# Tuning a minibinder against a FluMu gp41 family protein

The target, a Mu-like prophage FluMu gp41 family protein from Morganellaceae (possibly one domain of it): MITQTGTLLYGIEHADSVHHEFQIRLPTMRQSYAALDETESVCGTIDGHAADLHYRMAVVARCLVTLGTIPVSDITTELLLDQLTSEDFEVLEQAIAAVKKKRQPPPNAAAE

The starting design, a minibinder of 76 residues: NRRRRRRPITPEELQELQDYFLQFLEENGVSPNDVPFDDEEFVRSAKNYLRERFKGGDPDDPRFIKYFIKIMKHQQ

Predicted structure:
Amino acid sequence: MITQTGTLLYGIEHADSVHHEFQIRLPTMRQSYAALDETESVCGTIDGHAADLHYRMAVVARCLVTLGTIPVSDITTELLLDQLTSEDFEVLEQAIAAVKKKRQPPPNAAAE
Amino acid sequence: NRRRRRRPITPEELQELQDYFLQFLEENGVSPNDVPFDDEEFVRSAKNYLRERFKGGDPDDPRFIKYFIKIMKHQQ
């Protein structure tokens, strides 16, 4: 499984500790569908800015393989919505983009 | 209502949606690397195309077509 590690600038407080170190993966289609199910359940729709934000956080919550020593079951959309700064959200989005780049095949202009 | 009847999409259903979506892009002269997801008419046409052809699940369940399009947009 291809992942990217990184360090949050401000981190996430959980159980009286602040956690900075993470490992993240690309979402599977199953995880993406689950994130949309959650978004629809919580927001009442998957359309619009609030639903888009919830969806993106729900995907990140499912893609985080680790976040410090936080139990995986506690890495929830609500934790991220409540604690993740915009700067650290950008760090996570860039880490996902790095995973995408690692998984892409090199360009092959002749074959396709 | 979160009953267990809402099963995960299968690999076969995903492949069917991906194949028809690529076919739709080809028929409309659209590169898979530059899909105009912000064009509401284009997206509506893509959804209708998939709805007419996709038989892997309940066509009225948003998880199969509406969610598929949202995920494709996000992945691009």

The site is mostly helical. The target's Met29, Tyr33 and Leu36, together with Tyr55 and the loop residue Ile46, offer surfaces for hydrophobic packing. Around them lie Ser32, the acidic Asp37, Glu40, Asp47 and Asp52, and the basic Arg30 and Arg56. The binder meets this site mainly with its third helix, with further contacts from its first helix and the loop before it.

Every structure and outcome here is a computational prediction, and none has been measured in a lab. Each mutant is made from the running best, initially the starting design, and compared with it.

## 1. I9E

The binder's Ile9 lies in the loop before helix 1 and packs against the target's Tyr33. With I9E, the predicted association with the target seems to hold, and the starting design remains the running best.

Glu9 gives up that packing and makes a backbone hydrogen bond with the target's Arg30. The binder's Pro8 now rests on Tyr33, its Arg7 replaces Arg6 in pairing with the target's Asp37, and its Arg63 reaches the target's Glu40. The loop may simply exchange one set of contacts for an equally useful one.

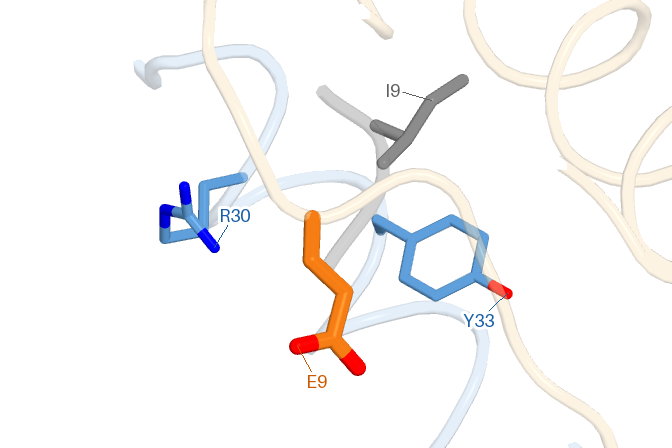
The I9E edit near the target's Arg30 and Tyr33, with the old side chain in gray, the new one in orange and target residues in blue. These views use one predicted model apiece and draw its polar contacts as dashes; some don't hold up in repeat predictions, and the text doesn't count them.

## 2. L14H

The binder's Leu14, in helix 1, packs against the target's Met29. What is modeled here is L14H, and it appears to enhance binding. This mutant becomes the running best.

His14 keeps the Met29 contact, and also packs on and hydrogen-bonds to the target's Tyr33. A tyrosine offers both a ring and a hydroxyl, and histidine can engage both, whereas leucine's side chain cannot hydrogen-bond. That probably outweighs the losses: the binder's Ile71 and Met72 leave Met29, and its Arg6 no longer pairs with the target's Asp37.

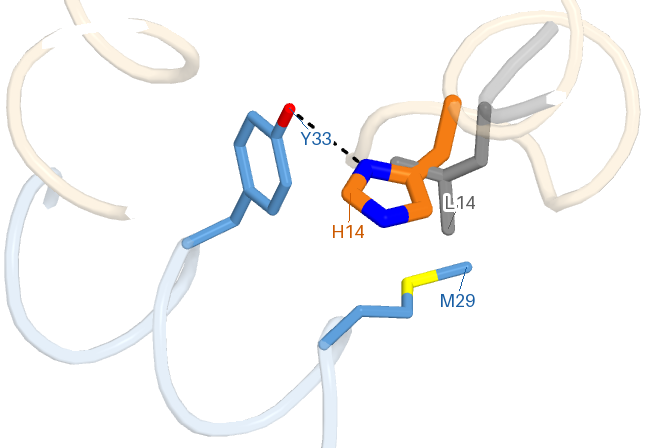
The L14H edit beside the target's Met29 and Tyr33.

## 3. P11S

The binder's Pro11, early in helix 1, rests against the target's Met29 in the running best. Predicted affinity for P11S is improved, and the edit is carried forward with L14H.

Ser11 makes no lasting contact with the target, but the binder's Arg6 regains its packing and salt bridge with the target's Asp37. Serine is less constrained than proline and may let the neighboring loop settle differently, so the benefit is probably indirect.

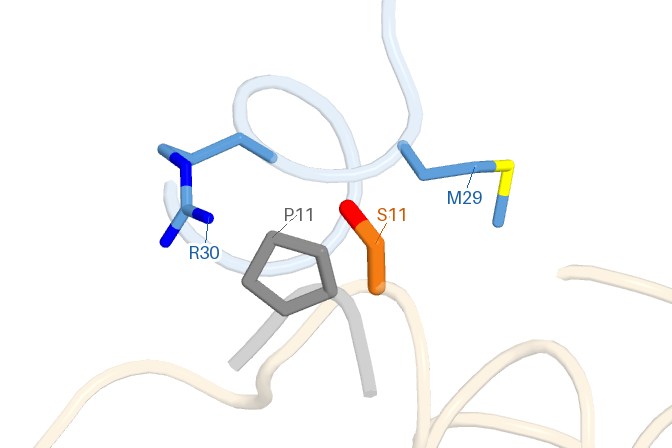
The P11S edit near the target's Met29 and Arg30.

## 4. F68M

The binder's Phe68, in helix 3, only grazes the target's Tyr33 at this stage. For F68M, computed affinity is far lower than that of the running best, so phenylalanine stays.

The mutant cannot be placed on the target with confidence, leaving no new contacts to interpret. So light a touch hardly explains so large a loss. The rigid ring may support the binder's own helices in a way that flexible methionine cannot.

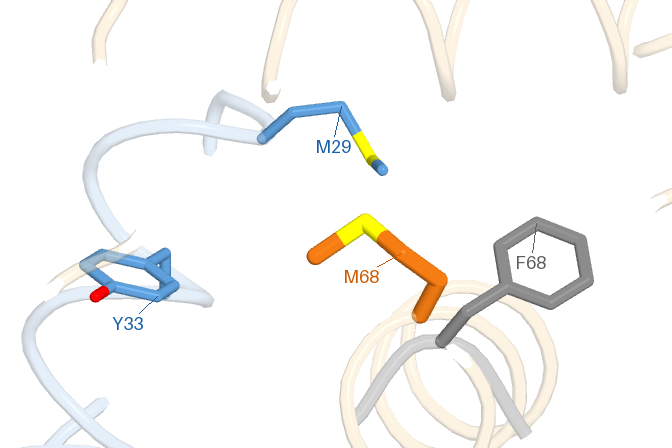
The F68M edit near the target's Met29 and Tyr33.

## 5. E40P

The binder's Glu40, which should not be confused with the target's Glu40, sits in helix 2 and has no stable contact with the target. The E40P variant is predicted to bind better and becomes the running best.

Pro40 also stays clear of the target, and the changes appear elsewhere. The binder's Arg63 pairs with the target's Asp37, its Lys66 switches from the target's Asp47 to Glu40, and its Tyr67 packs on that same glutamate. Its Arg6 loses packing on Asp37. Proline may stiffen the start of helix 2, and removing a negative charge may suit an acidic site, but neither explanation is established.

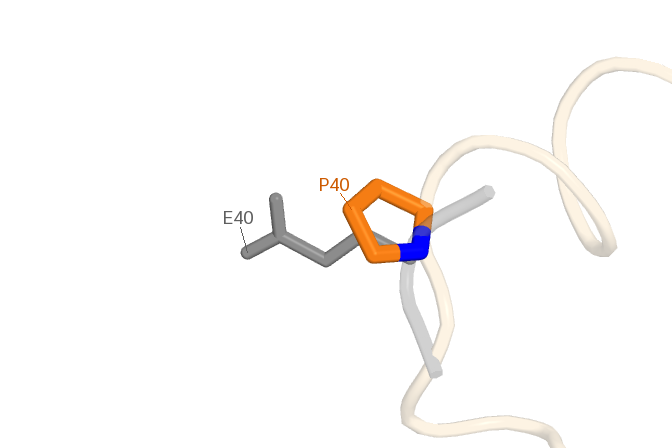
The E40P edit, with no target residue near enough to be drawn.

## 6. I71V

The binder's Ile71, in helix 3, packs against the target's Ser32, Tyr33 and Leu36. With I71V, the predicted association seems to deteriorate sharply, and the edit is dropped.

Val71 still touches Ser32 and Tyr33 but no longer reaches Leu36. The binder's Arg63 and Lys66 change salt-bridge partners, and its His74 picks up the target's Val59. Valine is only one carbon smaller than isoleucine, which suggests that this hydrophobic patch needs a close fit.

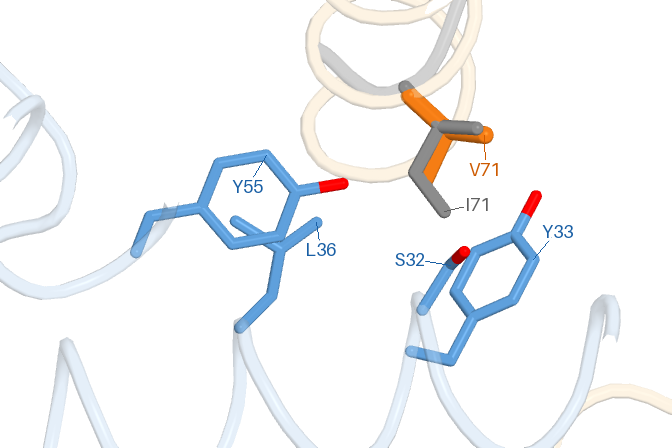
The I71V edit among the target's Ser32, Tyr33, Leu36 and Tyr55.

## 7. I71W

Here the binder's Ile71, seated against the target's Ser32, Tyr33 and Leu36, is replaced by a much larger residue. The modeled I71W mutant appears to bind far more weakly, so isoleucine is retained.

Trp71 brushes those residues, along with the target's Met29 and Tyr55, without packing firmly on any. The broad ring probably cannot settle into the space. Taken with valine, this suggests that shape matters here as well as hydrophobicity.

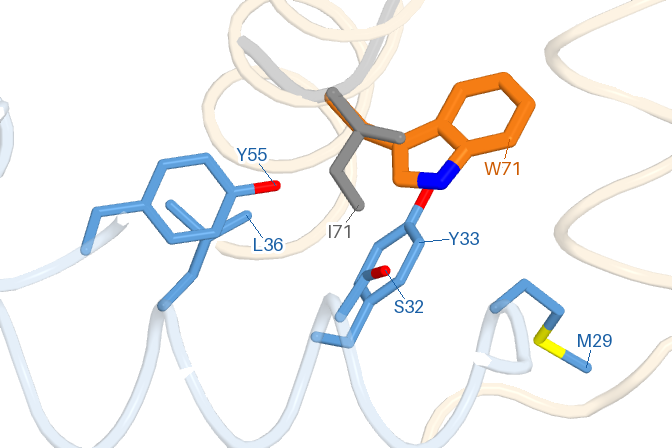
The I71W edit among the target's Met29, Ser32, Tyr33, Leu36 and Tyr55.

## 8. Y67W

The binder's Tyr67, in helix 3, packs on the target's Tyr33, Leu36, Asp37, Glu40 and Ile46, and hydrogen-bonds to Asp37 and Glu40. Predicted affinity for Y67W is severely compromised, and the running best stands.

Trp67 packs on the same residues but loses the hydrogen bonds. The binder's Arg6 and Lys66 also let go of the target's Glu40, though its Arg63 moves in, and its Lys70 leaves the target's Tyr55. Aromatic packing alone seems insufficient: tyrosine's hydroxyl is probably placed to meet the carboxylates in a way that tryptophan's ring NH is not.

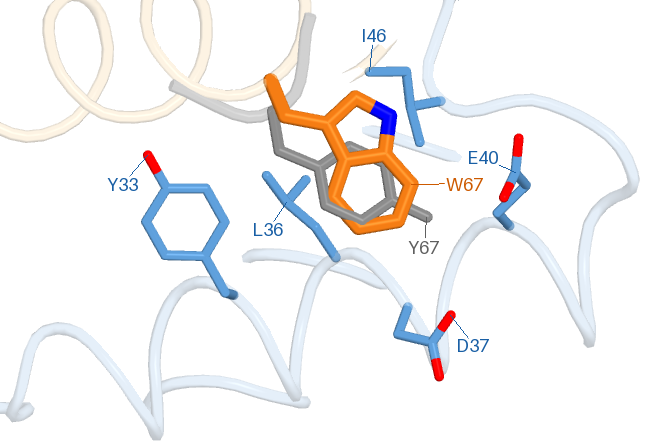
The Y67W edit among the target's Tyr33, Leu36, Asp37, Glu40 and Ile46.

## 9. L17V

The binder's Leu17, in helix 1, makes only glancing contact with the target's Tyr33. For L17V, expected affinity falls far below the running best, so leucine is kept.

Val17 has no sustained contact with the target. On the binder's other face of the interface, Arg63 loses the target's Asp37, while Lys66 and Tyr67 lose their salt bridge and packing, respectively, with the target's Glu40. Valine is shorter and less comfortable in a helix, so it may disturb how the binder's helices sit together.

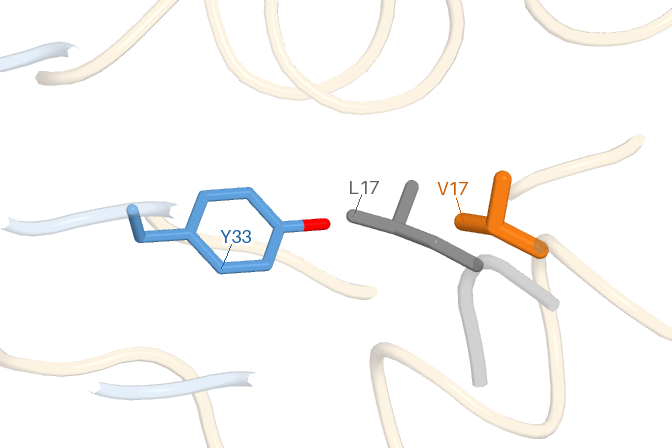
The L17V edit near the target's Tyr33.

## 10. H14N

The binder's His14 packs on the target's Met29 and Tyr33 and hydrogen-bonds to Tyr33. The H14N variant is predicted to bind about equally well, and the running best keeps histidine.

Asn14 preserves both the packing and the hydrogen bond, while the binder's Phe68, Ile71 and Met72 come against Met29. Asparagine's amide can place a polar atom about where histidine's nearer ring nitrogen sits, so the ring itself appears dispensable.

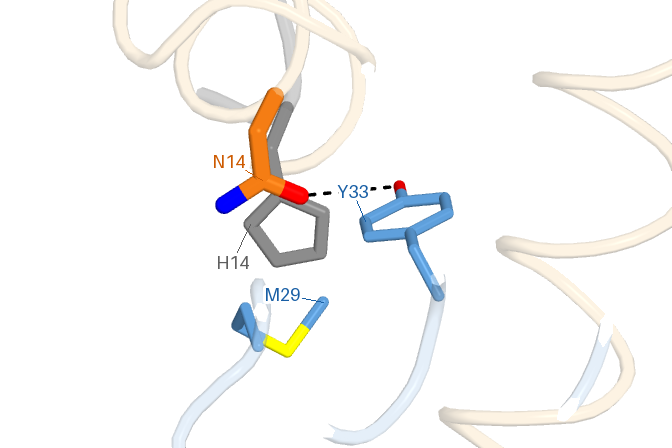
The H14N edit beside the target's Met29 and Tyr33.

## 11. F64Y

The binder's Phe64, in helix 3, lightly touches the target's Tyr33. With F64Y, the modeled association seems to deteriorate, and the edit is set aside.

Tyr64 touches Tyr33 just as lightly, and the binder's Arg63 loses its salt bridge with the target's Asp37. The added hydroxyl may fit poorly in its surroundings and shift that neighboring arginine.

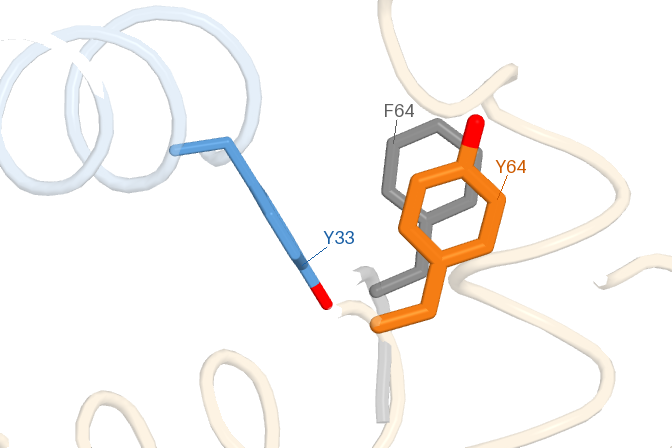
The F64Y edit near the target's Tyr33.

## 12. F64L

The binder's Phe64, with its slight contact to the target's Tyr33, now becomes a smaller aliphatic residue. What is modeled is F64L, and it appears to impair binding greatly. Phenylalanine stays.

Leu64 still grazes Tyr33, and the binder's Lys66 moves from the target's Glu40 to Asp47. These changes do little to explain the size of the loss. Since tyrosine costs less than leucine, an aromatic ring here may help support the binding face.

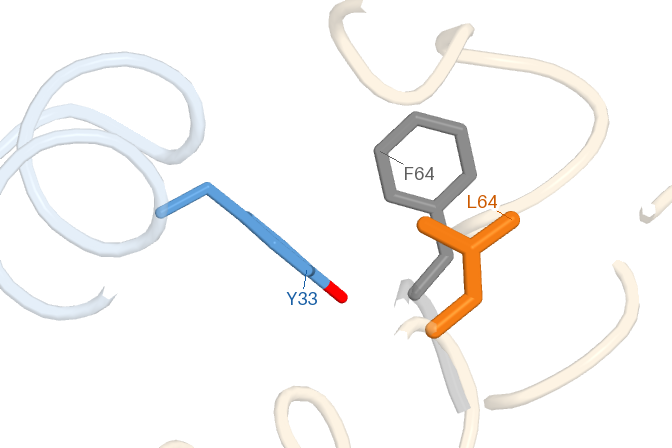
The F64L edit near the target's Tyr33.

## 13. Y67R

The binder's Tyr67 combines broad packing with hydrogen bonds to the target's Asp37 and Glu40, and Y67R puts a positive charge in its place. Computed affinity is badly compromised, so the edit is not kept.

Arg67 forms salt bridges with both acids, but its packing shrinks to the target's Leu36. The binder's Arg63 and Lys66 lose their own bridges to those acids, and a new backbone hydrogen bond between its Gln75 and the target's Lys100 does not appear to compensate. Tryptophan keeps the packing and arginine keeps polar contacts, yet this position seems to need both together.

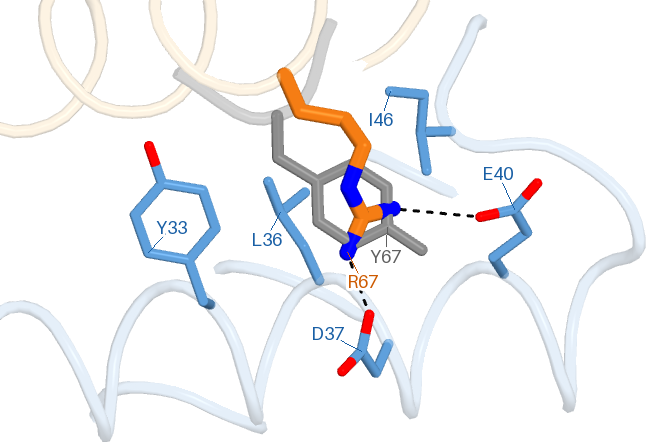
The Y67R edit among the target's Tyr33, Leu36, Asp37, Glu40 and Ile46.

## 14. H14S

The binder's His14, which touches the target's Met29 and hydrogen-bonds to its Tyr33, is exchanged for a small polar residue. For H14S, predicted affinity is lower than that of the running best, which stays unchanged.

Ser14 touches only Met29 and is probably too short to reach Tyr33. The binder's Phe64 gains a backbone hydrogen bond with Tyr33 and its Phe68 packs on Met29, but these seem not to make up the difference.

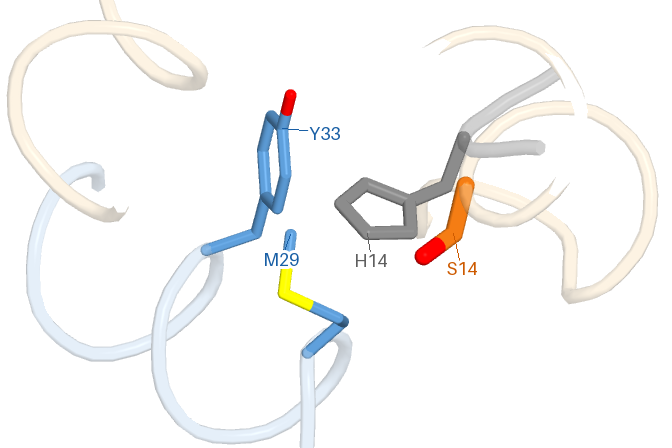
The H14S edit near the target's Met29 and Tyr33.

## 15. H14Q

In H14Q, a longer amide replaces the binder's His14 against the target's Met29 and Tyr33. This variant is expected to bind far worse, and histidine remains.

Gln14 packs on both residues but makes no hydrogen bond to Tyr33. The binder's Arg63 and Lys66 also lose their bridges to the target's Asp37 and Glu40. Glutamine is one carbon longer than asparagine, which may put its amide out of position. Among the residues tried here, those that hydrogen-bond to Tyr33 fare best, although this does not explain why glutamine falls below serine.

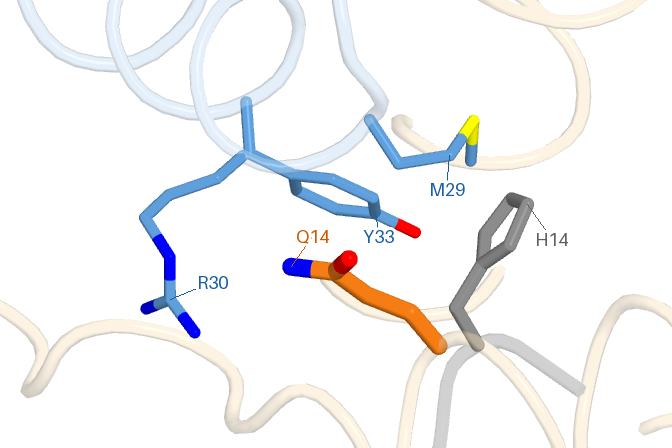
The H14Q edit near the target's Met29, Arg30 and Tyr33.

## 16. G57E

The binder's Gly57 lies in the loop between helices 2 and 3 and has no persistent contact with the target. With G57E, the predicted association seems to improve, and this mutant becomes the running best.

Glu57 does not engage the target either, and the contacts offer no explanation. It might restrain the loop or interact with the binder's nearby basic residues, but that is conjecture.

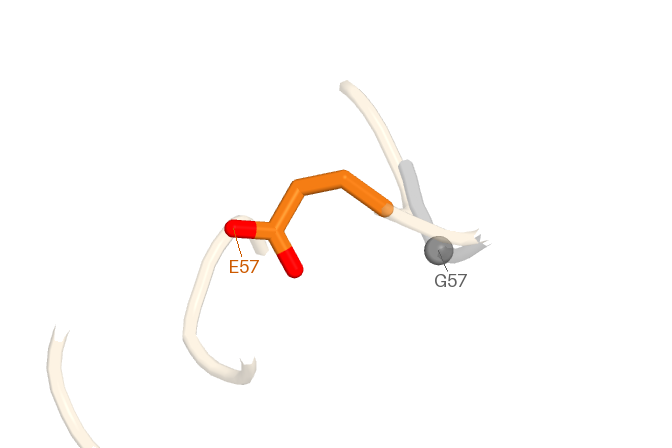
The G57E edit, with no target residue near enough to be drawn.

## The best design

The best design overall carries P11S + L14H + E40P + G57E. It is predicted to bind far better than the starting design, and its interface is modeled with confidence.

Its sequence: NRRRRRRPITSEEHQELQDYFLQFLEENGVSPNDVPFDDPEFVRSAKNYLRERFKGEDPDDPRFIKYFIKIMKHQQ

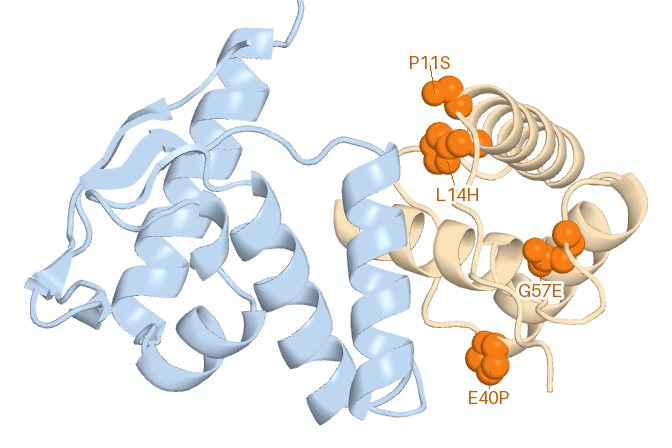
The whole final complex, with the target in pale blue, the binder in pale orange and side chains that differ from the start as orange spheres.

## What this target wants from a binder

The predictions favor a helix laid across the target's Tyr33 and Leu36. At binder position 67 they favor tyrosine, which packs broadly while hydrogen-bonding to the target's Asp37 and Glu40. At position 71 they favor isoleucine, fitted against the target's Ser32, Tyr33 and Leu36. From helix 1, position 14 does best with histidine or asparagine, which rest on the target's Met29 and hydrogen-bond to its Tyr33.

Basic residues complement the acidic rim in the final model. The binder's Arg6, Arg63 and Lys66 pair with the target's Asp37 or Glu40, its Lys70 pairs with the target's Asp52, and its His74 meets the target's Tyr55 and Arg56. These residues were never edited, so their individual worth is untested.

The predictions argue against shrinking or enlarging the binder's Ile71, trading away either the packing or the hydrogen bonds of Tyr67, and using serine or glutamine at position 14. They also favor keeping the binder's Leu17, Phe64 and Phe68, which make little target contact yet tolerate none of the replacements tried. Finally, its Ser11, Pro40 and Glu57 each improve predicted binding without steady contact to the target, so positions away from the interface deserve attention too.